# Editing a minibinder against exodeoxyribonuclease III from Eupercaria

Target sequence: MTALNLISVNARGLNIPHKRTSVLEYLRKKNIDFAMIQESHLLCKDAGRLANRIYHPIATSSAATKSKGVMVLCKRKLKFDVIGSWVDDAGRIAIAKIRMDGKNIALISAYAPNVFDVAFYELLTKSLLDLTGFHVVLGADFNAVWDSSMDRTGGIESRDQRLASEALRQWATDTGMVDIWRMLNPSLKDFSFYSGRHSNEASV

Starting binder sequence: SNNFEKDKNPKDMKKAAKKIAKLQKEYPEFKLVVDYEEVEVRVYDEDGELLGIVDGMSYLGLVDRLEYFLRI

Predicted complex (target, then binder):
């Protein structure tokens, strides 16, 4: 079994050239195989600028302005087939479907709205229904606290925070994401869930 | 938005052009297509596939990033 190195990174804007170089170099030094990028801020015409001899995007979603933006990057040298992709039109969800080592794998980069938005979670859920038989890896910035009881305001969480956290938990239950993560690799830690403002690293 | 205005110093442009020509000779397996107005270089492989678009905020920054791009 060959381990895959995966990462989810909220880049917070990649329109500055040296930052794109720094991000790609960071991935190379960490020997990352697949990266789920959020907040690229790259227009559709510019998404390909996040590429070098080692990495290139295989799924991208861009907004109409220099905001949001999600991408799935891979090492060029990896042996796998891209068997499909799906992206939304708002820069919030990008799905790369691959076949690798006899497995169907869906790699998803997602960036949730910072206010509660049922439509986003319904779209994400609908996208997962099309992935029957896939091992799903989700790198996401949900902009929500996974456990709303632990919100550090010390008291009353906002209505928007509570609704977003409840939607996230309902989505995870409805889609079975936790179970999918355990099927992929027992050594993976907490792949289905990320802090909304920080990058996470994992090995598969 | 932050200012993405690029420094297009003509003396640096001439220095960069010389360095890019040298890099093209050193790496004949790639095709380097320079756009001086946008301060960028498109890098193609022998099959004509675009490997990347290297850009900079200045011509000298562009050359540094291009040299790095070609060496990895």
């Amino acid at each position: 079994m060959t381990a895959l190195n995966l990462i989810s990174v909220n880049a917070r804007g990649l329109n500055i050239p040296h930052k794109r170089t720094s991000v790609l170099e960071y991935l190379r030094k960490k020997n990352i195989d697949f990266a789920m990028i959020q907040e690229s801020h790259l227009l559709c015409k510019d998404a390909g600028r996040l590429a070098n001899r080692i990495y290139h995007p295989i799924a991208t979603s861009s907004a109409a302005t220099k905001s949001k933006g999600v991408m799935v990057l891979c090492k060029r040298k990896l042996k796998f087939d891209v068997i499909g992709s799906w992206v939304d039109d708002a820069g919030r969800i990008a799905i790369a479907k691959i076949r690798m080592d006899g497995k169907n794998i869906a790699l998803i980069s997602a960036y949730a709205p910072n206010v509660f938005d049922v439509a986003f979670y319904e779209l994400l859920t609908k996208s997962l229904l099309d992935l029957t038989g896939f091992h799903v890896v989700l790198g996401a910035d949900f902009n929500a606290v996974w456990d709303s009881s632990m919100d550090r305001t010390g008291g009353i969480e906002s209505r928007d925070q509570r609704l977003a956290s409840e939607a996230l938990r309902q989505w995870a239950t409805d889609t079975g994401m936790v179970d999918i993560w355990r099927m992929l690799n027992p050594s993976l830690k907490d792949f289905s869930f990320y802090s909304g403002r920080h990058s996470n690293e994992a090995s598969v | 938005s932050n200012n993405f205005e690029k420094d297009k110093n003509p003396k640096d442009m001439k220095k960069a052009a010389k360095k890019i020509a040298k890099l093209q000779k050193e790496y004949p397996e790639f095709k380097l297509v320079v756009d001086y107005e946008e301060v960028e270089v498109r890098v193609y492989d022998e099959d004509g596939e675009l490997l990347g678009i290297v850009d900079g905020m200045s011509y000298l920054g562009l050359v540094d990033r291009l040299e790095y791009f070609l060496r990895i």

All structures and outcomes below were computed rather than measured, and real binding may differ.

## 1. Variant p.Asp55Ile

The edit p.Asp55Ile in the binder was predicted to weaken binding greatly relative to the reference, the best design so far and here the starting sequence. Asp55, on the binder's third strand, had rested against target Pro17 and formed salt bridges with target Arg20 and Arg49. With isoleucine, no reliable binding arrangement emerged, probably because a hydrocarbon side chain cannot pair with arginine's charge.

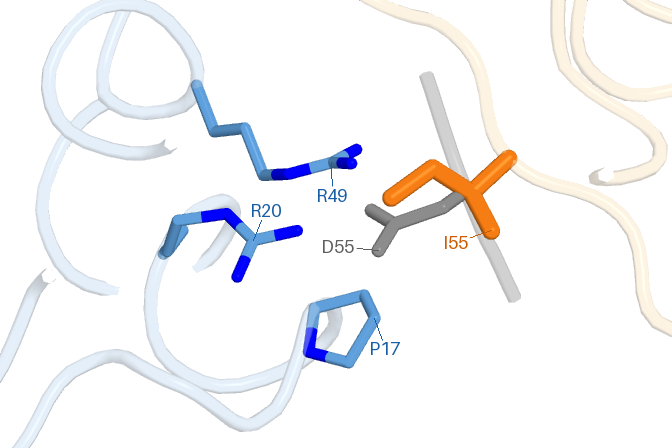
The p.Asp55Ile edit near target Pro17, Arg20 and Arg49, with the old side chain gray, the new one orange and target residues blue. Throughout, dashed lines are the polar contacts of just the one model drawn; the description keeps to bonds found in a majority of the models.

## 2. Variant p.Leu51Val/p.Ile53Tyr

Binding was examined for p.Leu51Val/p.Ile53Tyr, and the predicted result was a large loss. On the binder's third strand, Leu51 had hydrogen-bonded through its backbone to target Arg76, while Ile53 lay against target Arg49. The variant could not be placed on the target with confidence, and the responsibility of each edit remained unknown.

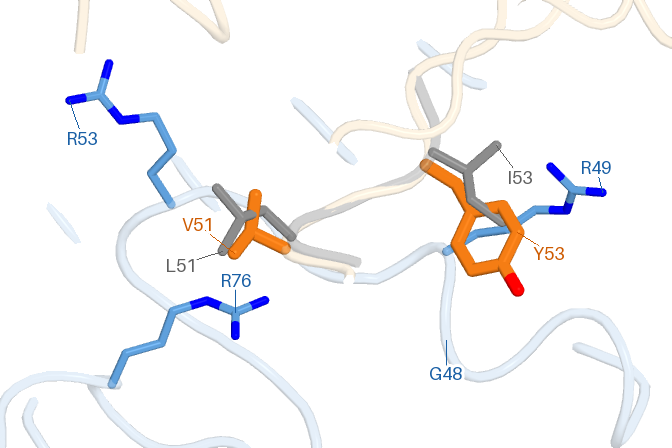
The p.Leu51Val/p.Ile53Tyr edits near target Arg49, Arg53 and Arg76.

## 3. Variant p.Met57Leu/p.Arg65Glu

The p.Met57Leu/p.Arg65Glu change seemed to help predicted binding. Leucine at binder loop position 57 kept methionine's contact with target Pro17. In the binder's second helix, Arg65 had also leaned on that proline, whereas Glu65 hydrogen-bonded to target Thr21. The salt bridge from binder Asp55 to target Arg49 dropped out of this model.

An acid may suit this arginine-rich surface better than another arginine, although neither edit could be credited alone. Both were carried into the new reference.

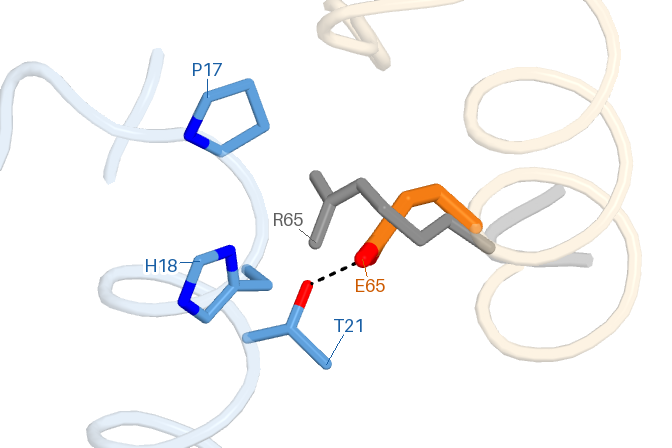
The p.Arg65Glu edit near target Pro17, His18 and Thr21.

## 4. Variant p.Phe30Leu

The edit p.Phe30Leu in the binder was predicted to strengthen binding. Phe30, in a loop, had packed against target Arg53, which the smaller leucine only grazed. This reduced contact did not explain the gain. Leu30 joined the reference.

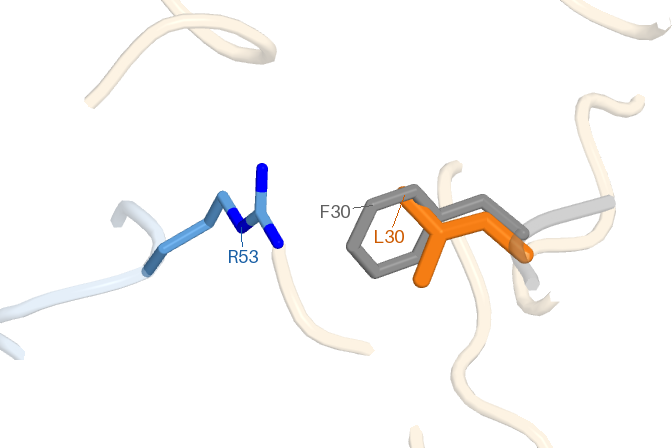
The p.Phe30Leu edit beside target Arg53.

## 5. Variant p.Glu40Asp

For p.Glu40Asp, the computed result was a gain in binding over the reference. Both acids, on the binder's second strand, formed a salt bridge with target Arg49. Aspartate is shorter and less flexible, and may have held that pairing more favorably. Binder Arg42 also came near target Arg49, an approach of like charges that would ordinarily be unfavorable. Asp40 was carried forward.

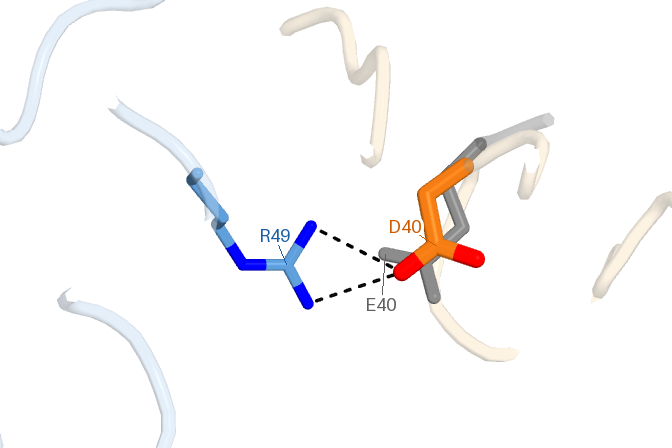
The p.Glu40Asp edit beside target Arg49.

## 6. Variant p.Ile53Trp

The p.Ile53Trp change appeared to hurt predicted binding. Tryptophan lay against target Arg49, as isoleucine had. Binder Asp55 gained packing against that arginine, and binder Arg42 was no longer close to it. These shifts did not look harmful, but the bulky ring may have fitted less well than a compact, strand-favoring isoleucine. The reference kept Ile53.

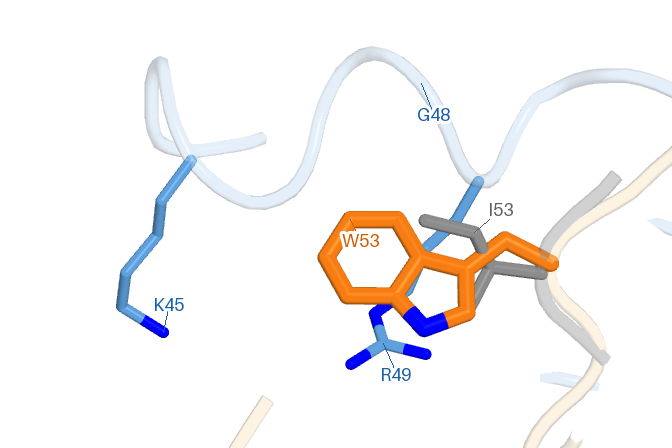
The p.Ile53Trp edit near target Lys45, Gly48 and Arg49.

## 7. Variant p.Phe4Pro

The edit p.Phe4Pro in the binder left predicted binding about as it was. In the reference, Phe4 of the N-terminal loop touched target Asn15 and Ile16, whereas proline kept only the Ile16 contact. The aromatic ring therefore seemed dispensable, but the edit offered no advantage and was not adopted.

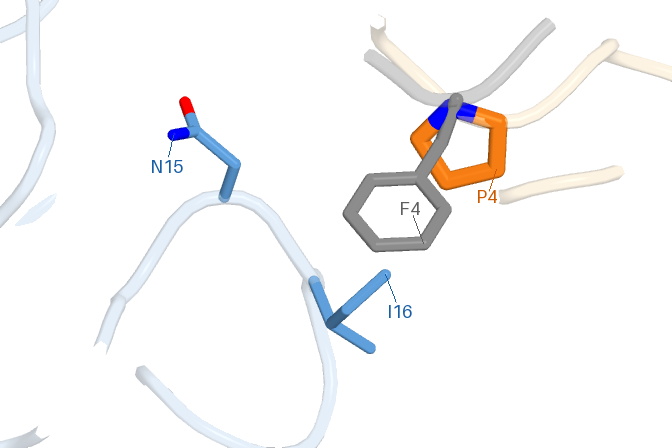
The p.Phe4Pro edit near target Asn15 and Ile16.

## 8. Variant p.Leu57Asn

When p.Leu57Asn was modelled, binding showed a loss relative to the reference. Binder Leu57 had sat against target Pro17, but asparagine hardly reached it, and binder Phe4 lost its contact with target Asn15. Proline's nonpolar ring probably suited leucine, or the earlier methionine, better than a short polar amide. Leu57 stayed.

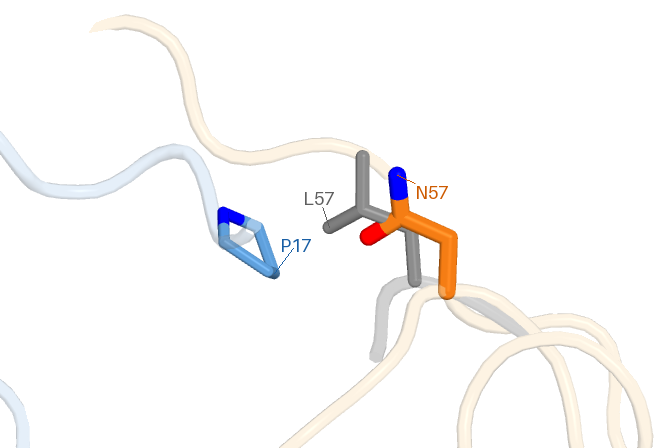
The p.Leu57Asn edit beside target Pro17.

## 9. Variant p.Phe4Pro/p.Glu37Asp

The p.Phe4Pro/p.Glu37Asp change seemed to do little to predicted binding. Binder Pro4 now only brushed target Asn15, in place of phenylalanine's packing on Asn15 and Ile16. Neither acid at binder loop position 37 made a consistent target contact. This again suggested that position 4 contributed little, and the reference stood.

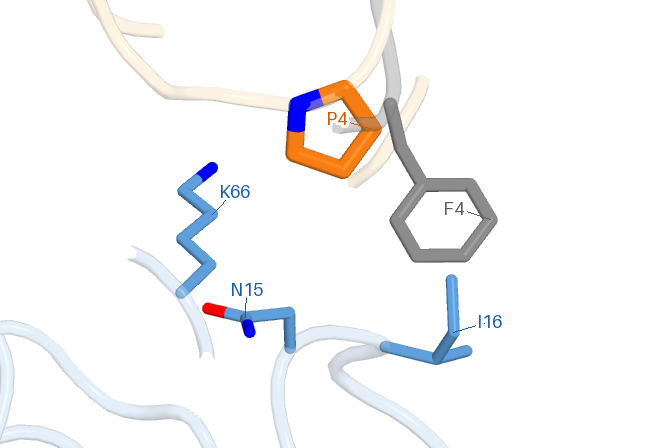
The p.Phe4Pro edit near target Asn15, Ile16 and Lys66.

## 10. Variant p.Asn2Lys/p.Ile53Tyr

The edits p.Asn2Lys/p.Ile53Tyr in the binder were predicted to weaken binding greatly. Asn2 had packed against target Lys66 and hydrogen-bonded to its backbone, while lysine, bearing the same charge, scarcely met it. Binder Tyr53 still lay on target Arg49, with the same shifts in binder Asp55 and Arg42 contacts that tryptophan had produced. The lost hydrogen bond, the aromatic bulk or both could have been responsible. Neither edit was kept.

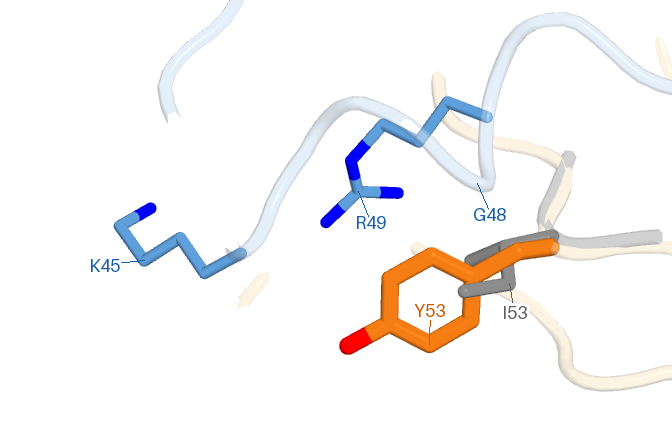
The p.Ile53Tyr edit near target Lys45, Gly48 and Arg49.

## 11. Variant p.Asn3Glu/p.Asp55Ile

Binding was assessed for p.Asn3Glu/p.Asp55Ile, and the prediction was a large loss. In the reference, binder Asn3 only skimmed target Lys66, while Asp55 packed against target Pro17 and bridged target Arg20 and Arg49. The variant had no dependable placement. Since p.Asp55Ile alone had done the same to the starting design, it was the likelier cause. Both edits were discarded.

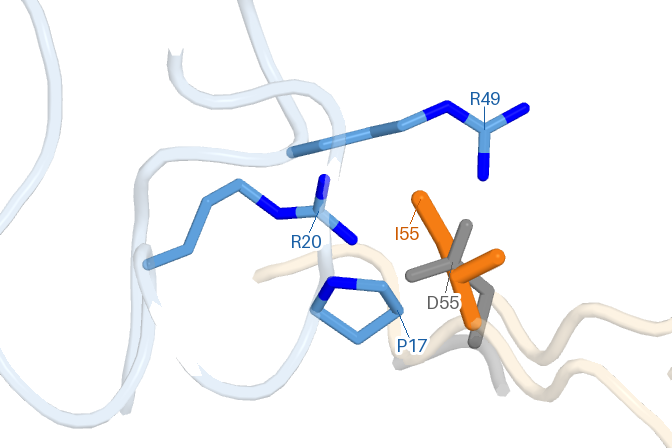
The p.Asp55Ile edit near target Pro17, Arg20 and Arg49.

## 12. Variant p.Phe69Glu

The p.Phe69Glu change seemed to hurt predicted binding badly. Phe69, in the binder's second helix, had covered target Asn52 and Arg53, but glutamate retained only Asn52. Binder Leu51 gained contact with target Arg53, while binder Ile72 lost its contact with target Asn52. Despite the nearby positive charge, this site apparently needed a broad nonpolar face more than an acid. Phe69 was retained.

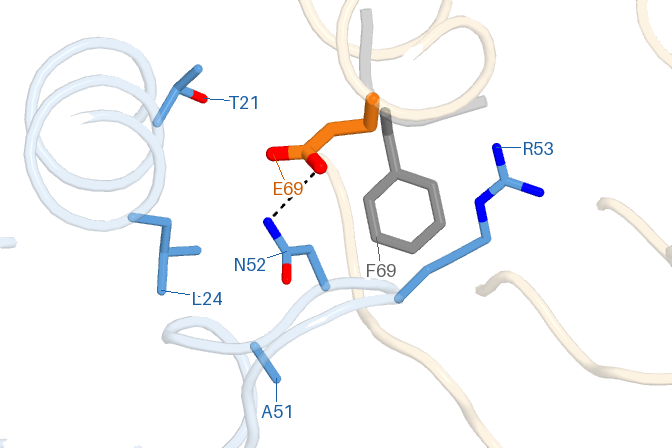
The p.Phe69Glu edit near target Thr21, Leu24, Asn52 and Arg53.

## 13. Variant p.Glu65Asp

The edit p.Glu65Asp in the binder was expected to weaken binding. Glutamate's hydrogen bond to target Thr21 disappeared, leaving aspartate in marginal contact with target His18. With the charge unchanged, the loss probably reflected shorter reach, and perhaps aspartate's poorer fit in a helix. Glu65 remained.

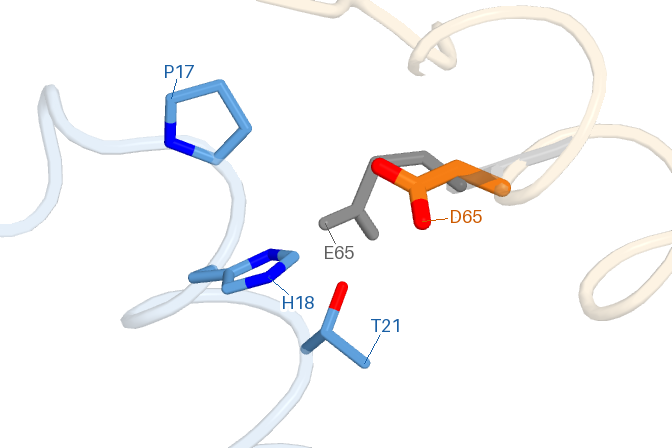
The p.Glu65Asp edit near target Pro17, His18 and Thr21.

## 14. Variant p.Asp55Leu

For p.Asp55Leu, the modelled result was a large loss of binding relative to the reference. Like isoleucine, leucine gave no trustworthy arrangement of the complex. Either could in principle pack against target Pro17, so the missing salt bridges to target Arg20 and Arg49 were the likely common cause. The reference kept Asp55.

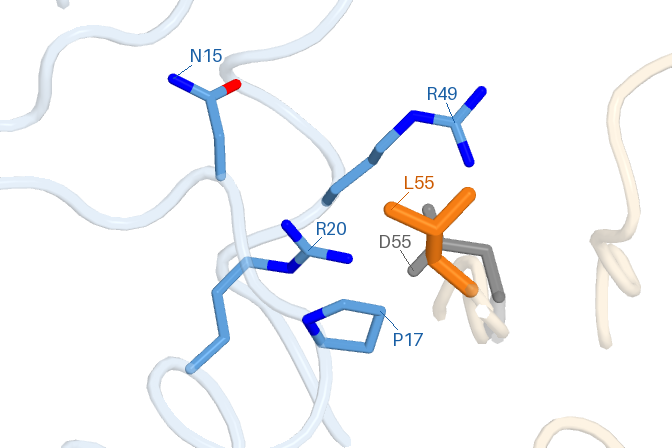
The p.Asp55Leu edit near target Pro17, Arg20 and Arg49, with the variant superimposed on the earlier design's pose.

## 15. Variant p.Leu51Tyr

The p.Leu51Tyr change appeared to hurt predicted binding severely. Binder Tyr51 preserved the backbone hydrogen bond to target Arg76 and added packing against target Arg53 and Arg76. The contacts did not account for the loss, and showed that touching more of the target need not improve a design. Leu51 stayed.

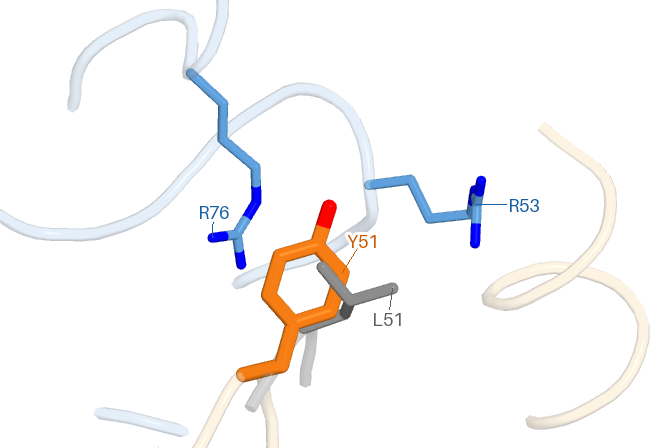
The p.Leu51Tyr edit near target Arg53 and Arg76.

## 16. Variant p.Leu50Asp/p.Ile72Tyr

The edits p.Leu50Asp/p.Ile72Tyr in the binder were predicted to weaken binding greatly. Loop residue 50 made only glancing contact with target Arg76, whether as leucine or aspartate. At the binder's C-terminus, isoleucine's packing on target Asn52 gave way to faint tyrosine contacts with target Arg28, Arg53 and Ile54. Binder Arg42 was also no longer near target Arg49. The lost packing may have mattered, but the edits were not separated, and neither was adopted.

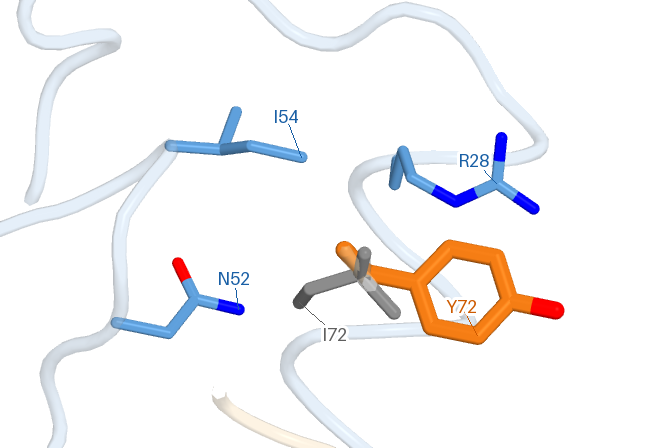
The p.Ile72Tyr edit near target Arg28, Asn52 and Ile54.

## The best design and what the target favors

The best design carried p.Phe30Leu/p.Glu40Asp/p.Met57Leu/p.Arg65Glu. It was predicted to bind far better than the starting binder, with a confidently modelled interface.

Final binder sequence: SNNFEKDKNPKDMKKAAKKIAKLQKEYPELKLVVDYEEVDVRVYDEDGELLGIVDGLSYLGLVDELEYFLRI

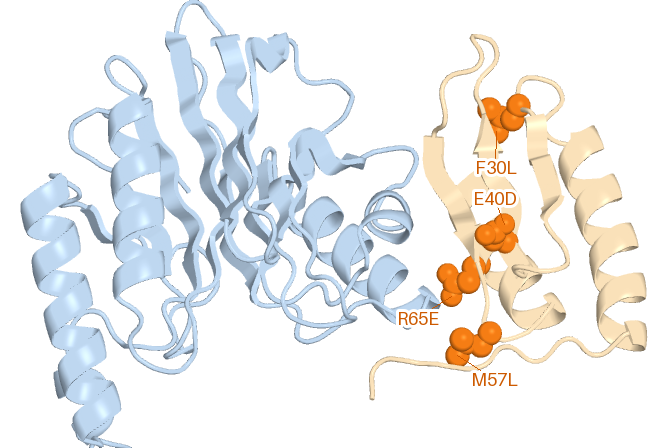
The whole final complex, with the target pale blue, the binder pale orange and side chains that differ from the start as orange spheres.

The predictions favored acids placed at the right distance from their partners: binder Asp55 between target Arg20 and Arg49, the short Asp40 at target Arg49, and the longer Glu65 reaching target Thr21. They also favored nonpolar packing, with binder Leu57 on target Pro17, Ile53 on target Arg49, and Phe69 over target Asn52 and Arg53. Leucine was preferred to phenylalanine at binder position 30, for reasons the contacts left unclear.

The modelled interface also included hydrogen bonds from binder Tyr68 to target Glu25 and from the backbones of binder Leu51 and Leu70 to target Arg76 and Arg53, respectively. Binder Asn2 and Ile72 made contacts too, but were changed only alongside other residues. Positions 4 and 37 tolerated the edits tried.

In the binder, the predictions argued against a hydrophobic residue at 55, large aromatics at 51 or 53, a short polar side chain at 57, a shortened acid at 65, and an acid in place of the ring at 69.